# Mutations in a nanobody designed against Cas6/Cse3/CasE

The starting design is a 119-residue nanobody (VHH) that sits across a loop and a neighbouring helix of the type I-E CRISPR-associated protein Cas6/Cse3/CasE from Pseudonocardiaceae. All structures, and all gains, losses and neutral effects, are computed rather than measured.

Target sequence: MYLSRLVLNPQAPSVKRGIANVHDMHRTLMSAYPDQPELSAYRQAHGVLWRIDPARTAITQLVQSTTRPDWSRLPEGHVARAPETQSMRQVLDALTPGRRFAFRLLANPTEFSRTAAESPKRLPHRTTEAQVTWLIRQAERYGFVIPSAADGRPDLATTEIPQITGRKKGSRITVYAVRYDGHLVVTDPAALSGALTSGIGRAKAYGCGLLSLASPRAR

Starting design: EVQLLESGGGLVQPGGSLRLSCAASGRTSGIVRMAWFRQAPGKERELVSEITRRGYTNYADSVKGRFTISRDNSKNTLYLQMNSLKPEDTAVYYCNALRYRDGKLYLYWGQGTLVTVSS

Here is the predicted structure of the unmutated complex.
Amino acid sequence: MYLSRLVLNPQAPSVKRGIANVHDMHRTLMSAYPDQPELSAYRQAHGVLWRIDPARTAITQLVQSTTRPDWSRLPEGHVARAPETQSMRQVLDALTPGRRFAFRLLANPTEFSRTAAESPKRLPHRTTEAQVTWLIRQAERYGFVIPSAADGRPDLATTEIPQITGRKKGSRITVYAVRYDGHLVVTDPAALSGALTSGIGRAKAYGCGLLSLASPRAR
Amino acid sequence: EVQLLESGGGLVQPGGSLRLSCAASGRTSGIVRMAWFRQAPGKERELVSEITRRGYTNYADSVKGRFTISRDNSKNTLYLQMNSLKPEDTAVYYCNALRYRDGKLYLYWGQGTLVTVSS
Repeated sequence: MYLSRLVLNPQAPSVKRGIANVHDMHRTLMSAYPDQPELSAYRQAHGVLWRIDPARTAITQLVQSTTRPDWSRLPEGHVARAPETQSMRQVLDALTPGRRFAFRLLANPTEFSRTAAESPKRLPHRTTEAQVTWLIRQAERYGFVIPSAADGRPDLATTEIPQITGRKKGSRITVYAVRYDGHLVVTDPAALSGALTSGIGRAKAYGCGLLSLASPRAR
Repeated sequence: EVQLLESGGGLVQPGGSLRLSCAASGRTSGIVRMAWFRQAPGKERELVSEITRRGYTNYADSVKGRFTISRDNSKNTLYLQMNSLKPEDTAVYYCNALRYRDGKLYLYWGQGTLVTVSS
């Protein structure tokens, strides 16, 4: 399993198209992987998860995959400098019970409406409490826990980002995304390894579901 | 509403032991984690130990190896076994519960129990 860091060139036509239409960003990214014409099967076959981390001076894109990418296949000028790709083996080997990590996750927290018996709909969690609770439930499923901060609340911050938008064959794409930043502690390494590989939540083709880990901050 | 009642505090000599208890009552379904916090005079409240509903435990570095958190599921009671007590452990100890219900998070605090470690 590989993790790549791309610094995008905001002046490149391919980057402008991808920012304006998330489906174009997905298609451009998948061009770095071997043959498969169907995008949904294509992403899954290569285990691709990605996230854009915008900052004041740069647009960084993280890309995780089970297949090694060929970044030379990206459109000319798409990246501002040579991409960096590293194996995730050391991270996966560091998953032991009780180990603490800082993390970031961009996710699409949703639930089915209970009152829509005639027409069930999947609705986003719009309150901070619902967004936090959604992640706590994912953590229980996926072998980690969010430790408590000094005030008794989870060591976790939520940030709503602008909606992710695009079009696929005329159909509108709208993804309500929440960025989570905090700490986690490993409880089940096998379950967490599975979640890192498969991603957490919906909209994985559109830059959600990548759980990224880093060294923890001091307590 | 959840009510938390601590007990087991008291005066003890350095090197001694105490066992704190916290009985939880009321609407206890949906509690996802229980914890012990402490606050010494003039200091900020700090996490001592926590236990999740799945049994994961966490300890502050200052108490690792000396304190043990546990839970009696049949009684909705949280325990803190404190061994090798030091004067620095002197504080009011608070029971805390985090409950998830109907898309909301609730925090509950006990009134606290005083632990004094002095020669």

Numbering is sequential along each chain, not by an antibody scheme, and residues belong to the binder unless labelled as the target's. R33 and E50 hydrogen-bond to target S148, while F37, L98 and L107 lie along the same loop, from target A150 to P154. On the helix, Y100 and L105 meet target T133 and V132, respectively, and R53 forms a salt bridge with target E140. Each mutant is made from, and compared with, the working design, the best so far.

(1) L107->F enlarges a CDR3 leucine that rests on target G152 and R153. The mutation leaves the nanobody a weaker predicted binder and is dropped. Phenylalanine meets the same residues, while framework F37 shifts from target A150 to D151, suggesting that the ring disturbs nearby packing without finding new partners.

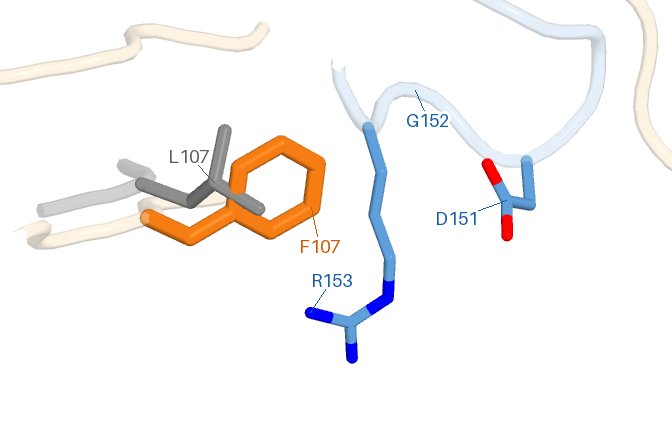
L107->F beside target D151, G152 and R153, with the old side chain gray, the new one orange and target residues blue. Dashes in these pictures mark polar contacts in a single prediction; the text follows the consensus of the predictions, so the two can differ.

(2) R33->Y replaces the CDR1 arginine that hydrogen-bonds to target S148 and the backbone of target G152. Predicted affinity is reduced, so R33 stays. Tyrosine instead lies against target V145 and I146, bonding to the latter's backbone, and E50 and Y56 lose some packing. The new contacts apparently cannot replace arginine's hold on the loop.

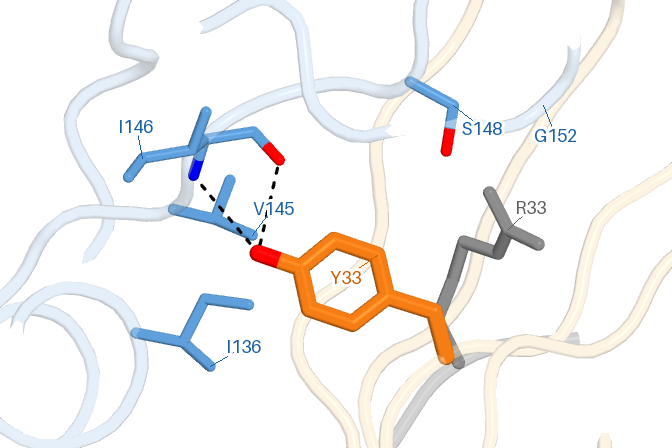
R33->Y with target V145, I146, S148 and G152.

(3) S29->D adds a negative charge at a CDR1 position with no lasting target contact. Computed affinity hardly moves, and S29 is retained. Aspartate also stays clear of the target, which probably explains the tolerance, although Y100 gains a hydrogen bond to target R137.

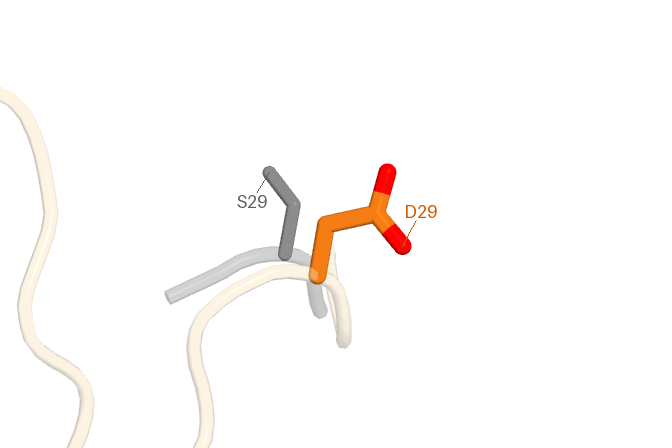
S29->D, with no target residue near enough to draw.

(4) Y59->P/L98->F/L105->R alters a CDR2 residue whose backbone bonds to target R219, and CDR3 leucines that meet target P154 and V132, respectively. The mutations leave a far weaker predicted binder and are discarded. The mutant cannot be placed reliably. Proline restricts the backbone, phenylalanine adds bulk and arginine adds charge, but their effects cannot be separated.

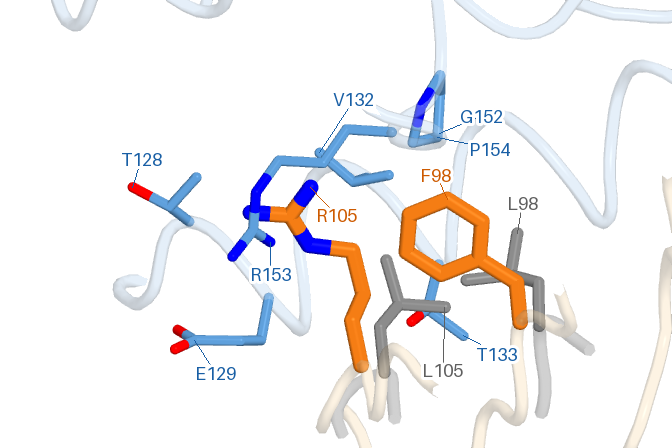
L98->F/L105->R with target E129, V132, R153 and P154.

(5) R54->D/G103->S/K104->R changes residues that only graze the helix: R54 in CDR2 at target E140, and in CDR3, G103 at target E129 and A130 and K104 at target E129. Modelled affinity is reduced, and none is kept. S103 settles against target A130, R104 remains peripheral and D54 has no stable contact. Repulsion between D54 and target E140 is plausible but is not tested alone.

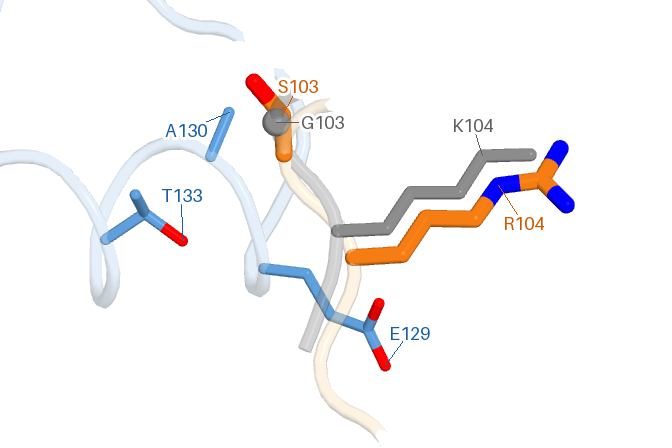
G103->S/K104->R with target E129, A130 and T133.

(6) K104->Y puts an aromatic ring in place of the CDR3 lysine that brushes target E129. Predicted affinity moves sharply downward, so K104 stays. No dependable binding geometry emerges. A positive charge near the glutamate may matter, though so light a contact does not explain so large a loss.

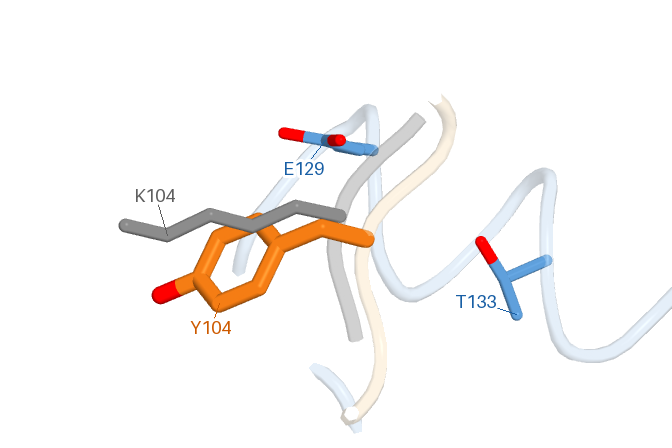
K104->Y with target E129 and T133.

(7) L107->S puts a small polar residue where leucine covers target G152 and R153. It leaves a weaker binder in the prediction and is dropped. Serine only skims target D151, although L105 gains contact with target P154. Together with mutant 1, this suggests a preference for a nonpolar side chain of moderate size.

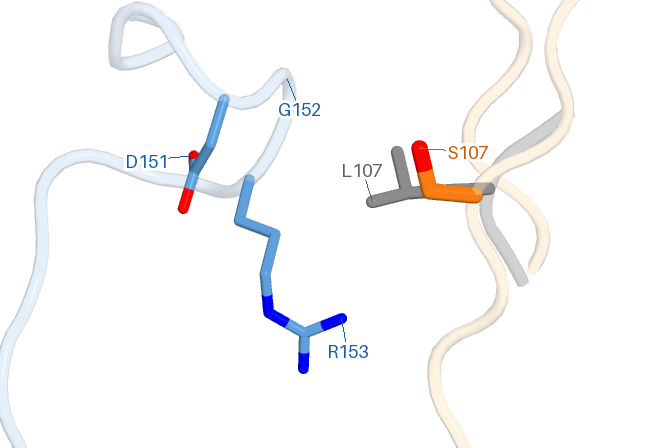
L107->S with target D151, G152 and R153.

(8) E50->I replaces the CDR2 glutamate that bonds to both the side chain and backbone of target S148. Computed affinity is greatly reduced, and E50 is retained. The mutant's placement is uncertain. Isoleucine's side chain cannot accept hydrogen bonds, so the mutation probably removes a polar anchor.

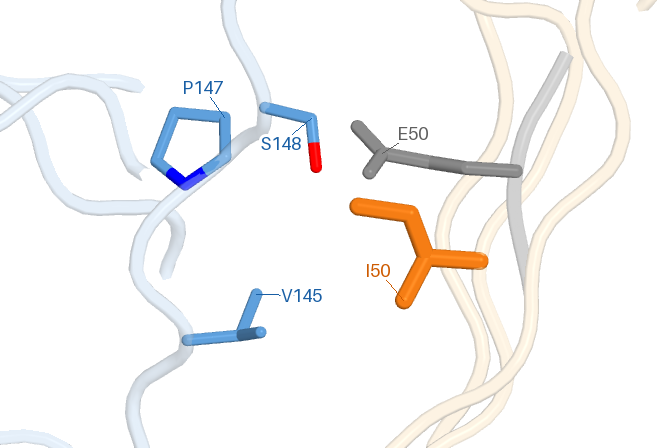
E50->I with target V145, P147 and S148.

(9) T52->F enlarges a CDR2 threonine that just reaches target V145. Predicted affinity moves upward, and the mutant becomes the working design. The ring lies against target V145 and L105 gains target I136, while E50 loses its packing against target S148. Fuller coverage of the hydrophobic valine may account for the gain.

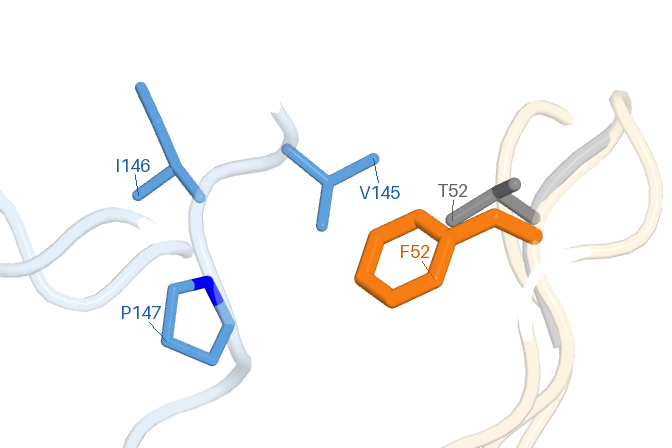
T52->F with target V145, I146 and P147.

(10) L105->Q introduces a polar amide where the CDR3 leucine meets target V132 and I136. It leaves an about equally good predicted binder and is not adopted. Glutamine makes only glancing contacts, but Y100 takes up both of those target residues while leaving target R137, which may compensate.

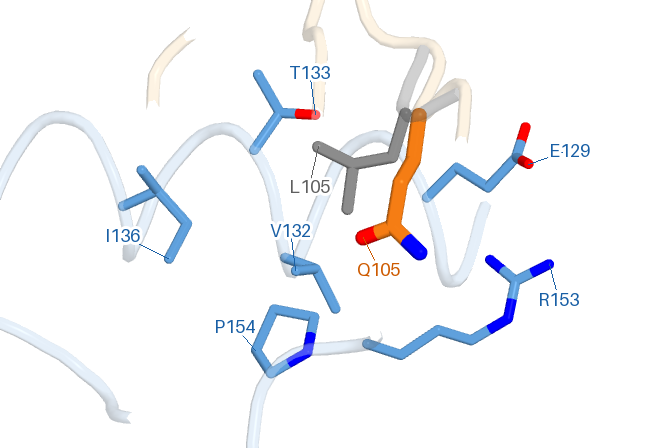
L105->Q with target E129, V132, I136, R153 and P154.

(11) G103->T gives a side chain to the CDR3 glycine lying loosely beside target E129, A130 and T133. Modelled affinity is improved, and the mutation joins F52 in the working design. T103 rests on target A130 and forms a backbone-to-backbone hydrogen bond with it, while Y100 gains target I136. Threonine may steady a flexible loop against the helix.

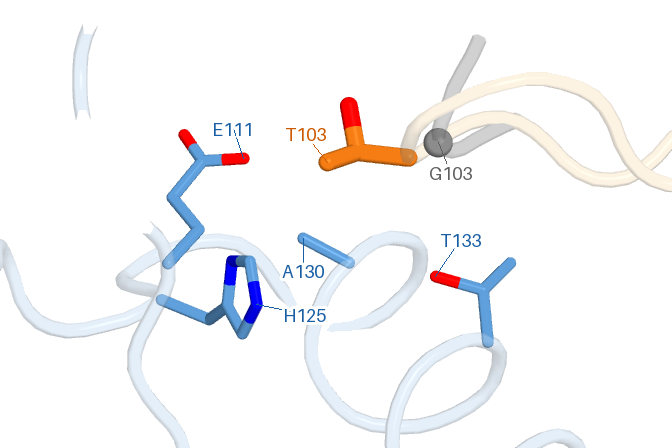
G103->T with target E111, H125, A130 and T133.

(12) V32->L lengthens a CDR1 valine at the fringe of target I136 and E140. Expected affinity moves downward, and the working design is unchanged. Leucine's contacts are just as marginal, while Y56, L98 and Y100 lose target T187, P154 and I136, respectively. In this background, the extra bulk seems to unsettle packing elsewhere.

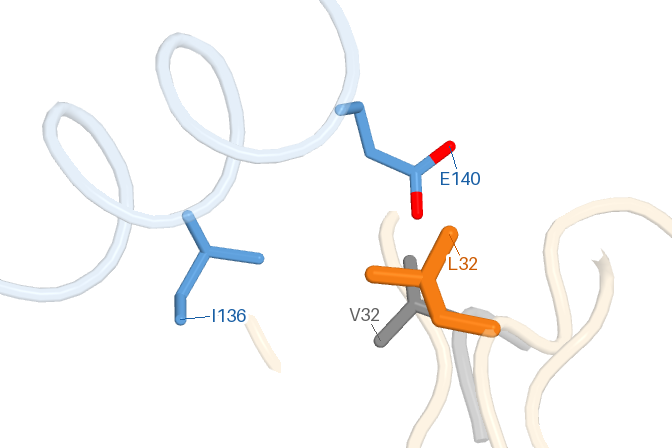
V32->L with target I136 and E140.

(13) L107->V shortens the leucine, which now rests on target G152. It leaves a binder of about equal predicted strength, and L107 stays. Valine covers target G152 and R153, though L105 loses target I136. This fits the apparent preference for a medium-sized aliphatic residue.

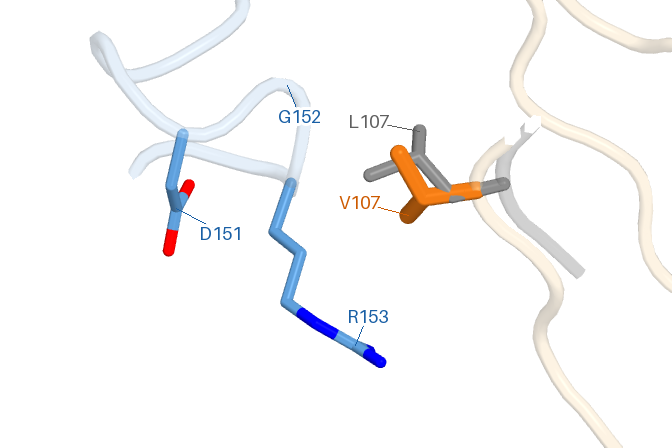
L107->V with target D151, G152 and R153.

(14) V32->L/F52->T/Y56->G changes the valine near target I136 and E140 and removes two CDR2 rings, F52 on target V145 and Y56 on target V145, V185 and T187. Predicted affinity is improved, and all three mutations enter the working design. L32 now lies against target T133 and I136, T52 holds target V145, and G56 has little contact. E50 gains target P147 and N58 gains target V185, while T103 loses its backbone bond. A slimmer CDR2 may let the binder settle differently and accommodate L32, unlike in mutant 12, but no single mutation can be credited.

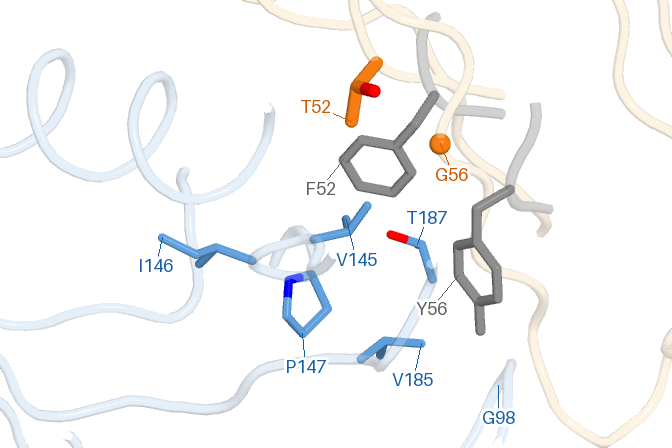
F52->T/Y56->G with target V145, P147, V185 and T187.

(15) Y100->I replaces the CDR3 tyrosine spanning target E129, A130 and T133. Computed affinity moves downward, so Y100 stays. Isoleucine contacts target T133 and I136, both of which L32 loses, and L98 leaves target P154. It appears to compete with L32 while abandoning surface that the ring covers.

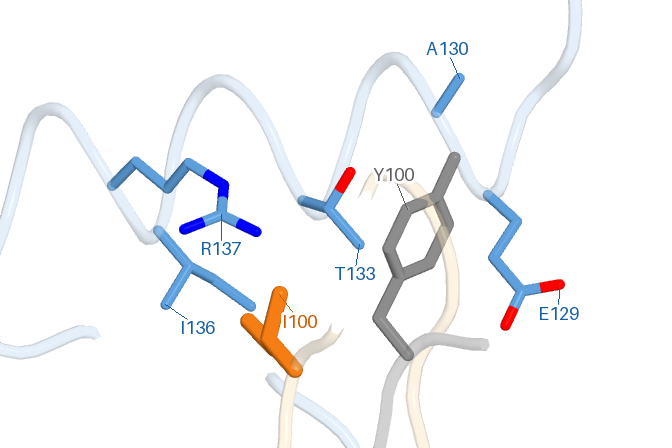
Y100->I with target E129, A130, T133 and I136.

(16) G56->Y/T103->V/L107->F alters the glycine skimming target V145 and T187, the threonine grazing target T127 and E129, and the leucine on target G152 and R153. The mutations leave a far weaker predicted binder and are discarded. Y56 covers target V145 and V185, the V103 backbone bonds to target T133, and F107 keeps leucine's partners. However, L32 loses its helix contacts and framework R45 its bond to the backbone of target A150. The added rings may shift the binder, though only L107->F is also seen to be unfavorable alone.

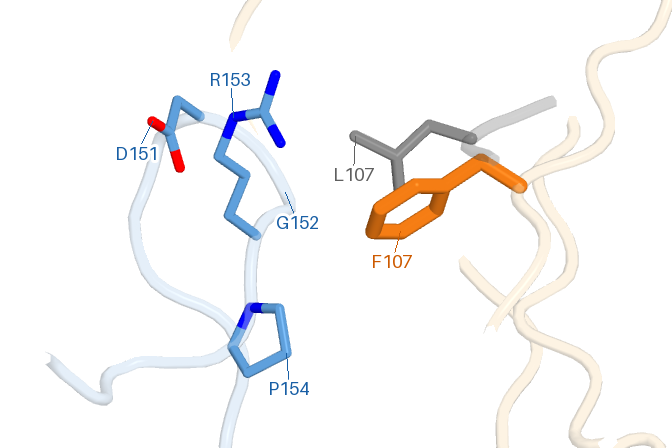
L107->F with target D151, G152, R153 and P154.

(17) R33->E reverses the charge of the CDR1 residue bonded to target S148 and G152. Predicted affinity is greatly reduced, and R33 is retained. No reliable arrangement of the complex emerges. Glutamate cannot donate arginine's hydrogen bonds, and together with mutant 2 this suggests that the site needs a long, positively charged donor.

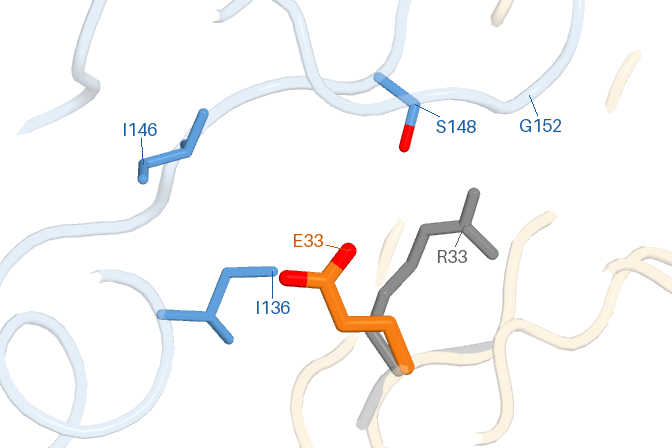
R33->E, laid onto the working design's pose, with target I136, I146, S148 and G152.

The best design overall is mutant 14, which differs from the start by V32->L/Y56->G/G103->T, with position 52 back to threonine. It is predicted to bind far better than the starting design, and its interface is modelled with confidence.

Final design: EVQLLESGGGLVQPGGSLRLSCAASGRTSGILRMAWFRQAPGKERELVSEITRRGGTNYADSVKGRFTISRDNSKNTLYLQMNSLKPEDTAVYYCNALRYRDTKLYLYWGQGTLVTVSS

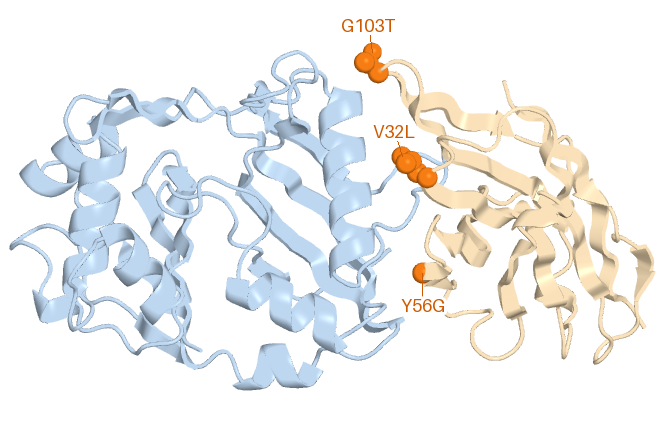
The final complex, with the target pale blue, the binder pale orange and side chains that differ from the start as orange spheres.

The predictions favor a polar anchor on the target loop, with R33 and E50 bonding to target S148 and R33 also to the backbone of target G152. F37, L98, L107 and W109 pack along this loop, and position 107 suits leucine or valine over phenylalanine or serine. On the helix, they favor tyrosine at 100 and threonine over glycine at 103. Positive side chains sit near its glutamates, R53 and R54 at target E140 and K104 near target E129. Position 105 tolerates glutamine, and position 29 aspartate.

The hydrophobic patch at target V145 and V185 accepts aromatic residues at 52 and 56, but the smaller T52 and G56 fare better when combined with L32. The predictions disfavor introducing L32 alone beside those rings, removing the hydrogen-bonding groups of R33 or E50, placing tyrosine at 104, and exchanging Y100 for isoleucine.